Nanobody variants against an Acinetobacter carrier domain-containing protein

The target was a carrier domain-containing protein from Acinetobacter, possibly a single domain of it: MTKKDIEAALISTLQEIQLVSGLECPPLTKNTTPLADLPQFDSKVWPIAVCLIGEKLGIDLPNDVNIFKKEDSCDSLDISEIVNKVLSLVENTIEIEIKKVYLQ

The starting nanobody, numbered sequentially rather than by an antibody scheme, was: EVQLVESGGGLVQPGGSLRLSCAASRFTDDIYLDYWVRQAPGKGLEWVSEIWSQSGRTKYPDSVKGRFTISRDNAKNTLYLQMNSLRPEDTAVYYCAAAILSLGPGGRARRDEYRGQGTLVTVSS

Predicted structure:
């Protein structure tokens, strides 16, 4: 699994959500900010997006953190920044699993 | 397949320093965790440091924080553990390890784990 795999899962998830919602999906680039640029991509939707990304990656991701915006801010994140946030969630999830063997 | 080979263990006085090395047979674009674990005589395995391949993020347990430093030289495919201010309780066999994330059949993530043979560190008081 690479950062390219995370990016592909993110882009695919955003496209699928817009398609099944009957909404337009503009071309997604690394500078796209989903919360600002995607129609009706809001607080009811982004937790679903996190779950779908986790399914594509085969990893249970926490869905109580909004990866689509800056922490403690209303500023939307772009694709590149969201990929780094997903990477952090993946790393933390795997770390917890590995350390259960060594800390217990 | 990844092979991990540790070196740099030995006998050292309390307060001394050692640097452990871990030669890896390859590095990849994959998301992976490089880490060190140790096993003191009669004890279980204890995690002592980690570094992530993509983020470069490191972590240490309180028992070694401030004394141990993990680093990686990607040009040499080598993982290091700098151990300073060594104490008798640091006496253990130290293992270099890696967990590599890969996409298996059907796009499911799996974790492949590798561990070296170990290198003995003895801190004699």
């Amino acid at each position: 699994m690479t950062k390219k795999d995370i990016e592909a899962a993110l882009i695919s998830t955003l496209q699928e959500i817009q398609l099944v919602s009957g909404l337009e999906c503009p071309p997604l680039t690394k500078n796209t900010t989903p919360l600002a640029d995607l129609p009706q991509f809001d607080s009811k939707v982004w937790p679903i997006a996190v779950c779908l990304i986790g399914e594509k990656l085969g990893i249970d991701l926490p869905n109580d953190v909004n990866i689509f915006k800056k922490e403690d801010s209303c500023d939307s994140l772009d694709i590149s920044e969201i990929v780094n946030k997903v990477l952090s969630l993946v790393e933390n999830t795997i770390e917890i699993e590995i350390k259960k063997v060594y800390l217990q | 397949e990844v092979q991990l080979v540790e070196s740099g263990g030995g006998l050292v006085q309390p307060g001394g320093s050692l640097r452990l090395s871990c030669a890896a047979s390859r590095f990849t674009d994959d998301i992976y965790l490089d880490y060190w674990v140790r096993q003191a005589p009669g004890k279980g395995l204890e995690w002592v440091s980690e570094i992530w391949s993509q983020s470069g993020r490191t972590k240490y347990p309180d028992s070694v924080k401030g004394r141990f430093t993990i680093s990686r030289d990607n040009a040499k495919n080598t993982l290091y553990l700098q151990m300073n201010s060594l104490r008798p309780e640091d006496t253990a066999v130290y293992y270099c390890a890696a967990a590599i994330l890969s996409l298996g059949p059907g796009g499911r993530a799996r974790r492949d784990e590798y561990r070296g043979q170990g290198t003995l560190v003895t801190v004699s008081s």

All structures and binding effects described here were computed, not measured.

1. The first round mutated the binder's Ile31 to Tyr, Gly107 to Glu and Arg111 to Asn. Ile31 had made a backbone hydrogen bond with target Met1 and lain against Met1, Thr2 and Leu87. Gly107 had grazed target Lys56 and Leu57, while Arg111 had formed a salt bridge with target Glu97 and touched Ile98. The predicted effect was neutral, and the starting design remained the parent sequence. Tyr31 found no stable contact and the salt bridge vanished, but new bonds from CDR3 to target Gly58 and Asp60 may have compensated.

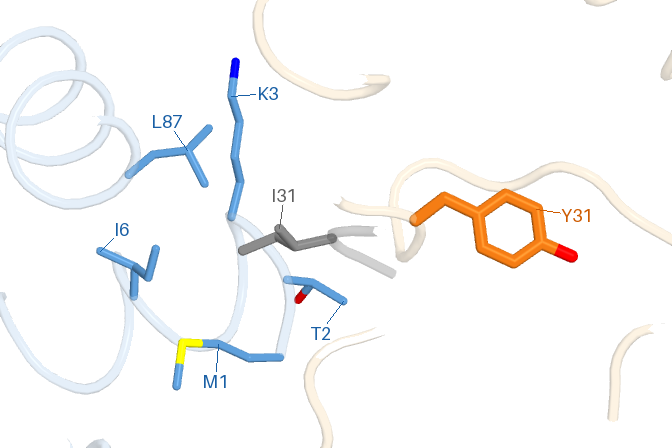
Ile31 to Tyr, with the old side chain in gray, the new one in orange, and target Met1, Thr2, Lys3, Ile6 and Leu87 in blue. Throughout, dashed lines are the polar contacts of just the one model drawn; the discussion ignores those that don't recur across predictions.

2. Binder Tyr32 to Ser was combined with Arg111 to Leu. Tyr32 had no lasting contact, whereas Arg111 had reached target Glu97 and Ile98. The result was a predicted gain, and both mutations were kept. Leu111 lay against target Ile94 and Ile98, binder Leu33 and Glu113 also met Ile98, and binder Ala109 bonded to the backbone of target Gly58. Leucine plausibly suited this hydrophobic helix face, although neither mutation was tested alone.

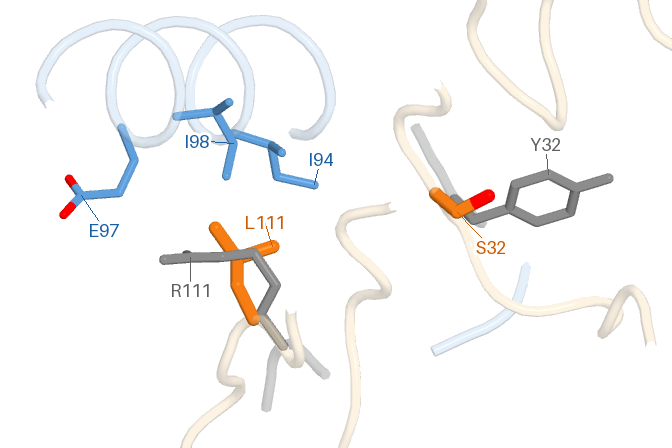
Arg111 to Leu and Tyr32 to Ser, with target Ile94, Glu97 and Ile98.

3. In CDR1, Leu33 to Trp enlarged a residue that had rested on target Ile98. The prediction hardly moved, so leucine stayed. Trp33 reached target Tyr102 as well as Ile98, but binder Tyr35 and Ala99 lost their packing on Ile98, and binder Leu45 left Tyr102. The large ring seemed to trade existing contacts for its own.

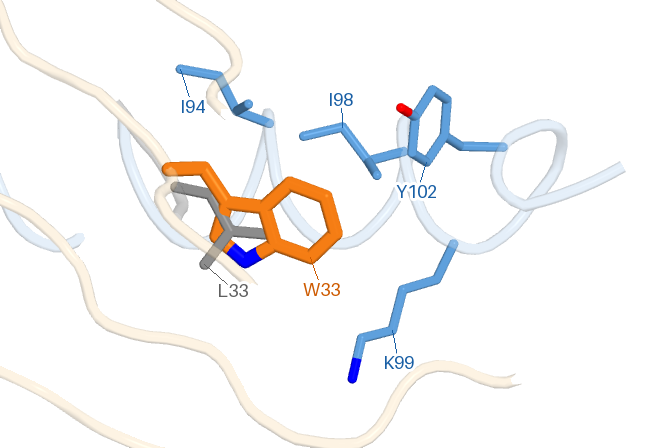
Leu33 to Trp, with target Ile94, Ile98, Lys99 and Tyr102.

4. Thr58 to Ile altered a CDR2 residue with no persistent target contact. The predicted effect was positive, and Ile58 entered the parent sequence. It too stayed clear of the target, but its neighbour Arg57 regained a hydrogen bond to target Asn92 that had lapsed in round 2. The benefit may have come indirectly, through the positioning of the loop.

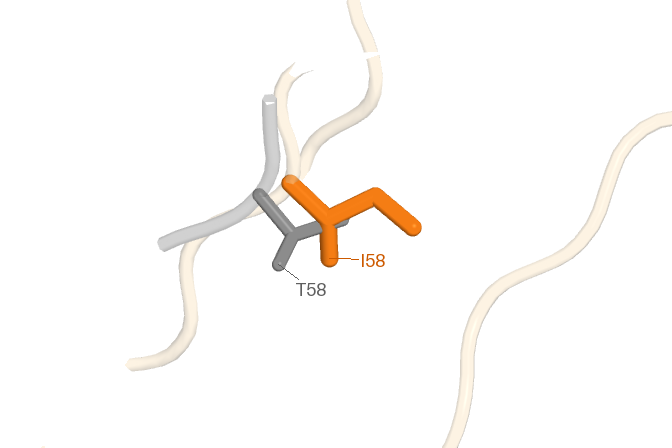
Thr58 to Ile, with no target residue near enough to be drawn.

5. This round made the binder mutations Ser55 to Met, Lys59 to Arg and Arg108 to Pro. Ser55 had hydrogen-bonded to target Glu91, Lys59 had paired with target Glu95, and Arg108 had paired with target Asp60 while touching Ile59. A predicted loss followed, and none was retained. Met55 lay on target Asn84 and Leu87, Arg59 kept the salt bridge but approached the like charge of target Lys99, and Pro108 only brushed target Gly58. Lost polar bonds and added repulsion could each have contributed.

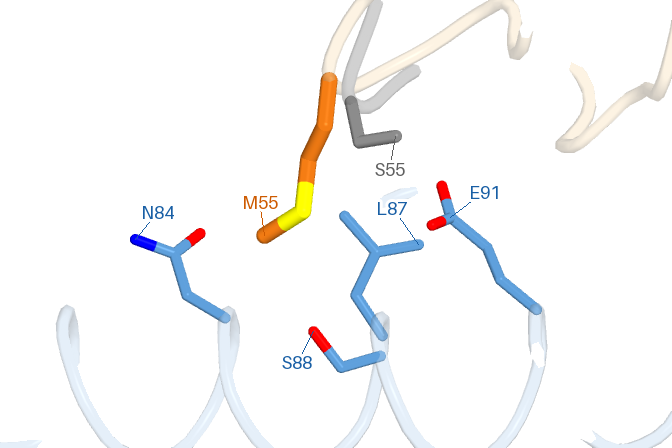
Ser55 to Met, with target Asn84, Leu87, Ser88 and Glu91.

6. Asp29 to His replaced a CDR1 residue that had only skimmed target Met1 and Thr2. Predicted binding was about the same, and the parent sequence stood. Histidine was equally peripheral, and fresh contacts between binder Arg108 and target Gly58 brought no evident advantage.

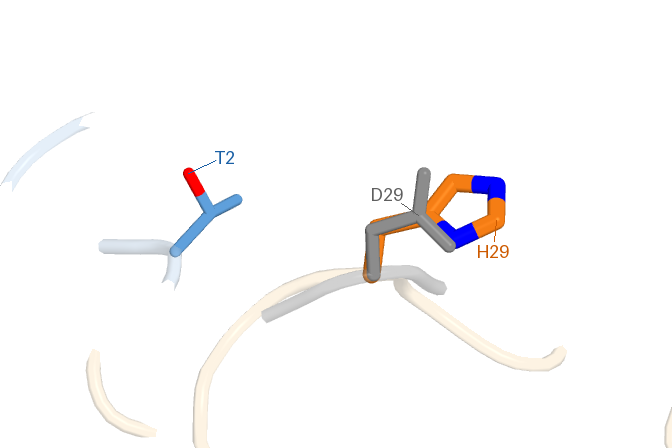
Asp29 to His, with target Thr2.

7. Binder Arg57 to Tyr changed a side chain that had formed salt bridges with target Glu91 and Glu95 and a hydrogen bond with Asn92. The predicted effect was negative, so arginine remained. Tyr57 held no steady contact, and binder Lys59 now sat near target Lys99. A long, positive side chain probably served this acidic patch in a way that a neutral ring could not.

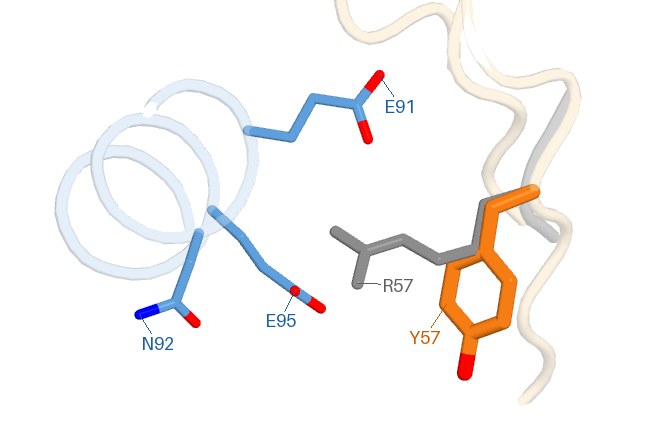
Arg57 to Tyr, with target Glu91, Asn92 and Glu95.

8. Asp30 to Gly removed a CDR1 side chain that had hydrogen-bonded to the backbone of target Met1. Neither gain nor loss was predicted, and the mutation was set aside. That bond disappeared, as did the one from binder Leu101 to Met1. New hydrogen bonds from binder Gln54 to target Lys3 and from binder Arg108 to target Gly58 may have made up the difference.

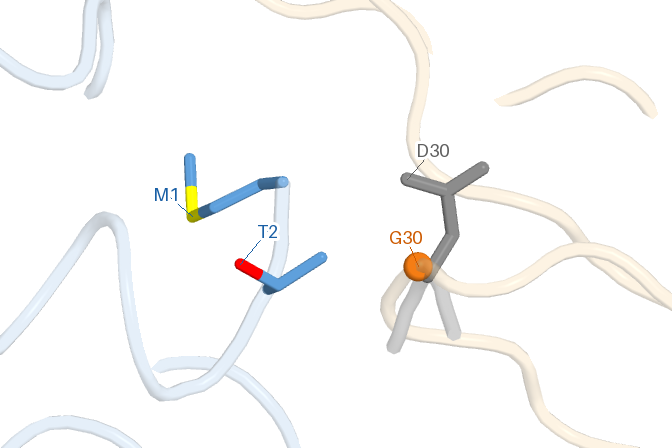
Asp30 to Gly, with target Met1 and Thr2.

9. In CDR2, Trp52 to Asn shrank a residue that had covered target Glu91, Ile94 and Glu95. This brought a predicted gain and a new parent sequence. Asn52 still touched Glu91 and added a hydrogen bond to Glu95, while binder Leu33 gained contact with Ile94 and Glu95, and binder Leu101 left Ile94. The small amide may have satisfied the acidic surface while leaving room for Leu33.

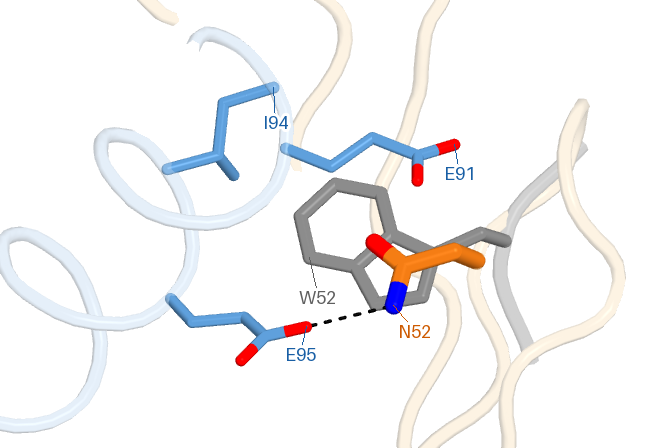
Trp52 to Asn, with target Glu91, Ile94 and Glu95.

10. Asp34 to Leu took a charge from a CDR1 position that had not engaged the target. The predicted effect was neutral, and aspartate was kept. Leucine made no stable contact either, which probably explained the indifference.

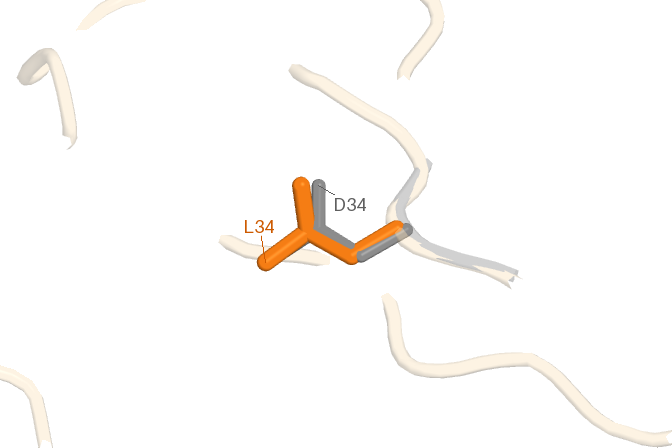
Asp34 to Leu, with no target residue close enough to show.

11. Leu101 to Met altered a CDR3 residue that had rested against target Met1 and bonded to its backbone. The variant came out level with the parent sequence in predicted binding and was not adopted. Met101 preserved those interactions and extended to target Val90 and Ile94. Either hydrophobic side chain appeared adequate here.

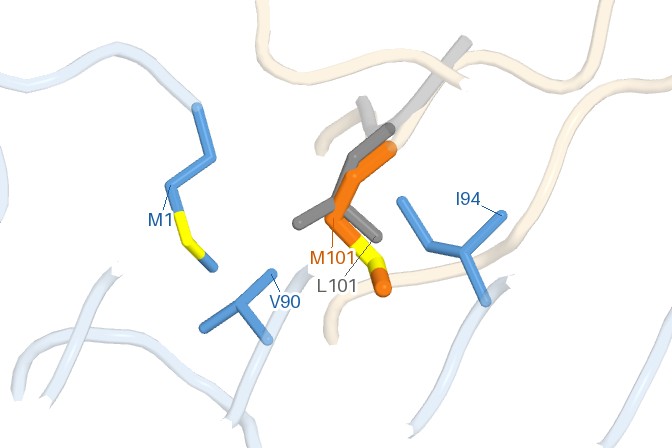
Leu101 to Met, with target Met1, Val90 and Ile94.

12. Binder Asp29 to His returned alongside Ile31 to Phe. Asp29 had lain at the fringe of target Met1 and Thr2, while Ile31 had bonded to the Met1 backbone and nestled among target Met1, Thr2, Ile6, Leu87 and Val90. The predicted loss was large, and both were dropped. No reliable binding arrangement emerged, so contacts could not explain it. Since His29 alone had been neutral, an ill-fitting phenylalanine was the likelier cause. Tyrosine had been tolerated there in round 1, however, so any penalty for a ring seemed to depend on the surrounding sequence.

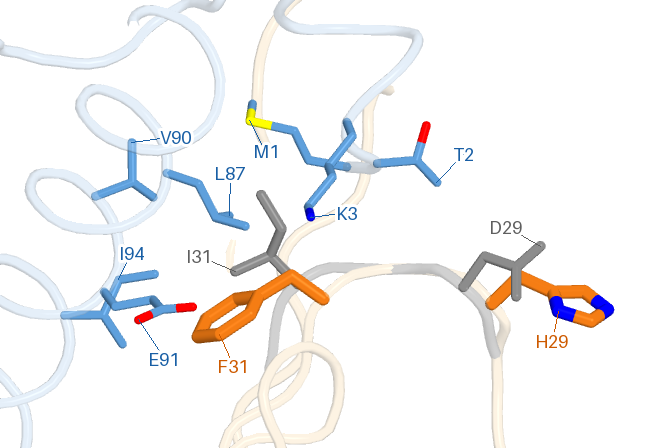
Ile31 to Phe and Asp29 to His, with target Met1, Thr2, Lys3, Leu87, Val90, Glu91 and Ile94.

13. The binder next received Tyr35 to His, Asn52 to Trp and Ser102 to Arg. Tyr35 had touched target Ile98 and Tyr102, hydrogen-bonding to the latter; Asn52 had touched target Glu91 and bonded to Glu95; and Ser102 had grazed target Met1. Together they gave a predicted gain and were carried forward. His35 kept both the bond and the packing with Tyr102, Trp52 again spanned target Glu91, Ile94 and Glu95, and Arg102 stayed marginal. Binder Leu45 also formed a backbone hydrogen bond with target Leu103. Given round 9, either the other mutations outweighed a cost of tryptophan or they changed what position 52 preferred.

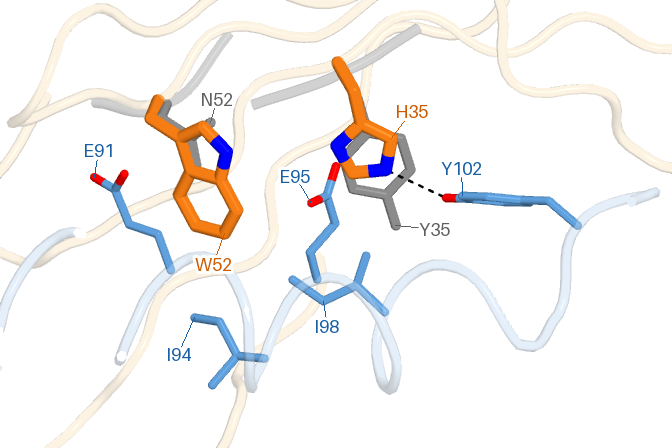
Asn52 to Trp and Tyr35 to His, with target Glu91, Ile94, Glu95, Ile98 and Tyr102.

14. Ala109 to Ser added a hydroxyl to a CDR3 residue that had shared a backbone hydrogen bond with target Gly58 and touched Ile59. The predicted effect was positive, and serine joined the parent sequence. Ser109 lay against Gly58 and bonded to its backbone, and binder Gly107 gained a backbone bond to the same residue. A small polar side chain probably suited the accessible main chain of this target loop.

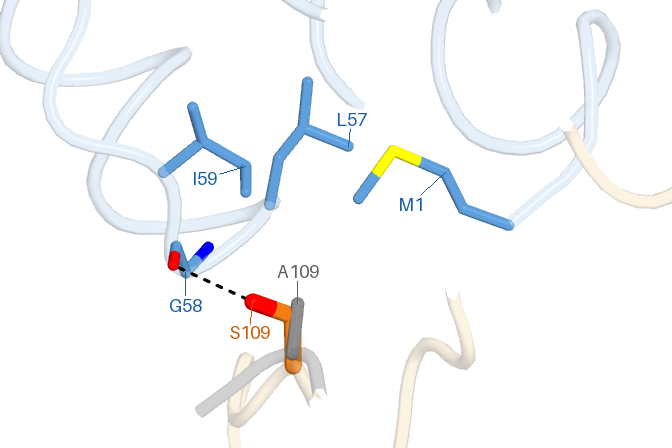
Ala109 to Ser, with target Met1, Leu57, Gly58 and Ile59.

15. Binder Ala99 to Ile added bulk where alanine had met target Ile98. A loss was predicted, and alanine stayed. Ile99 touched the same residue, but the binder's framework lost contacts from Leu45 to target Tyr102 and Leu103, and from Trp47 to target Lys99. The branched side chain may have wedged this end of the interface apart, outweighing contacts gained at target Thr2 and Glu95.

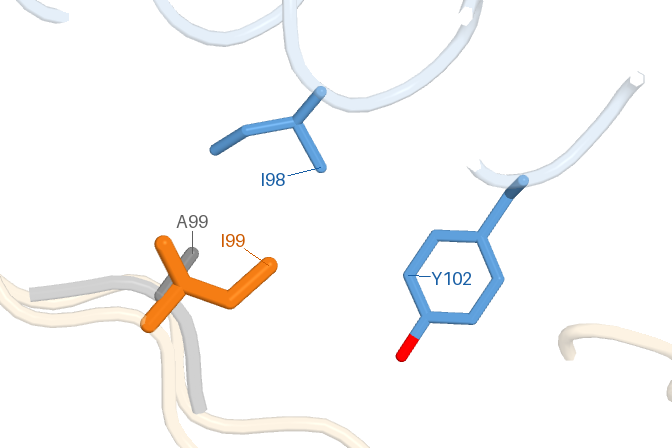
Ala99 to Ile, with target Ile98 and Tyr102.

16. Leu33 to Asp, Arg57 to Tyr and Leu101 to Pro were made together in the binder. Leu33 had leaned on target Ile98, Arg57 had bonded to target Glu91 and Asn92, and Leu101 had contacted target Met1, Ile59 and Ile94. Their predicted effect was negative, leaving the parent sequence unchanged. Asp33 put a charge against hydrophobic Ile98, Tyr57 again found no partner, and Pro101 kept the backbone bond to Met1 but lost Ile59. Round 7 suggested that Tyr57 bore some of the cost; the share of the others was unresolved.

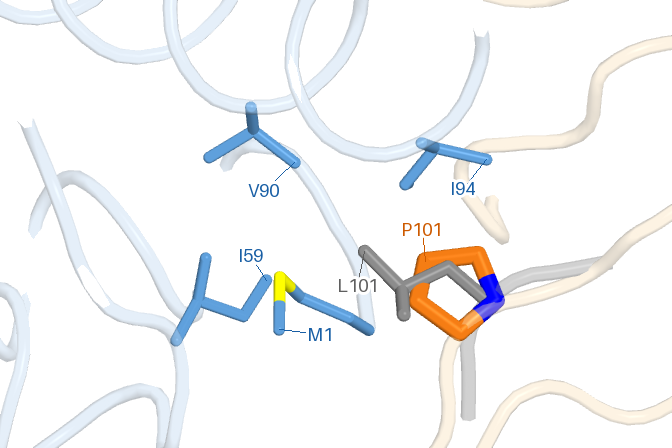
Leu101 to Pro, with target Met1, Ile59, Val90 and Ile94.

17. Binder Trp52 to Lys was paired with Ser109 to Val. Trp52 had lain across target Glu91, Ile94 and Glu95, and Ser109 had hydrogen-bonded to target Gly58. The outcome was a large predicted loss, and neither was kept. Lys52 formed a salt bridge with Glu95 and a hydrogen bond with target Asn92, but it missed Ile94, and binder Arg57 lost its own bond to Asn92. Val109 touched target Gly58 and Ile59 without hydrogen bonding. Competition with Arg57, removal of the hydroxyl, or both may have outweighed the new charge pair.

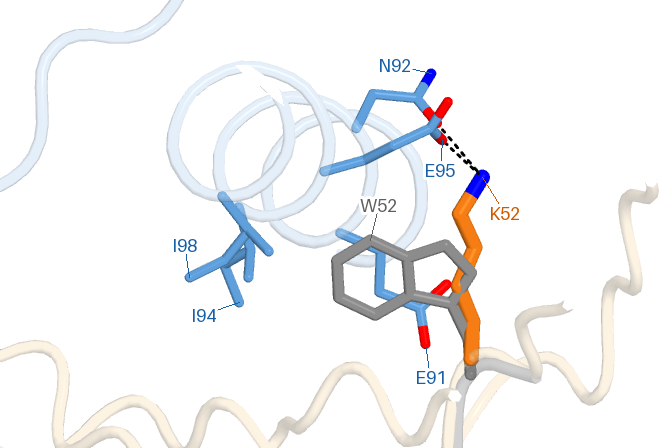
Trp52 to Lys, with target Glu91, Asn92, Ile94, Glu95 and Ile98.

The best design overall came from round 14 and showed a large predicted gain over the start, with a confidently modelled interface. It carried Tyr32 to Ser, Tyr35 to His, Thr58 to Ile, Ser102 to Arg, Ala109 to Ser and Arg111 to Leu.

Its sequence was: EVQLVESGGGLVQPGGSLRLSCAASRFTDDISLDHWVRQAPGKGLEWVSEIWSQSGRIKYPDSVKGRFTISRDNAKNTLYLQMNSLRPEDTAVYYCAAAILRLGPGGRSRLDEYRGQGTLVTVSS

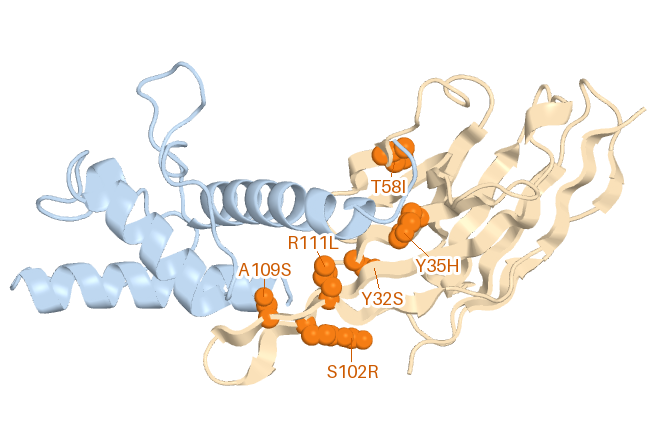
The whole final complex, with the target in pale blue, the binder in pale orange and side chains that differ from the start as orange spheres.

The predictions favored a binder that covered target Ile94 and Ile98 with hydrophobic side chains of fitting size: leucine at binder positions 33 and 111, leucine or methionine at 101, and a small alanine at 99. Binder His35, Val37, Leu45 and Trp47 surrounded target Tyr102. The acidic patch at target Glu91 and Glu95 favored positive charges and hydrogen-bond donors, most clearly binder Arg57, accompanied by Ser55 and Lys59. Binder position 52 accepted asparagine or tryptophan. Binder Ile31 and Leu101 held the backbone of target Met1, and serine at binder position 109 suited the target's Gly58 loop.

The predictions disfavored tyrosine at binder position 57 and the bulk of isoleucine at 99. Phe31, Lys52 and Val109 in the binder accompanied the largest predicted losses, although each was tested only in combination. Added contacts generally helped little when they displaced existing ones.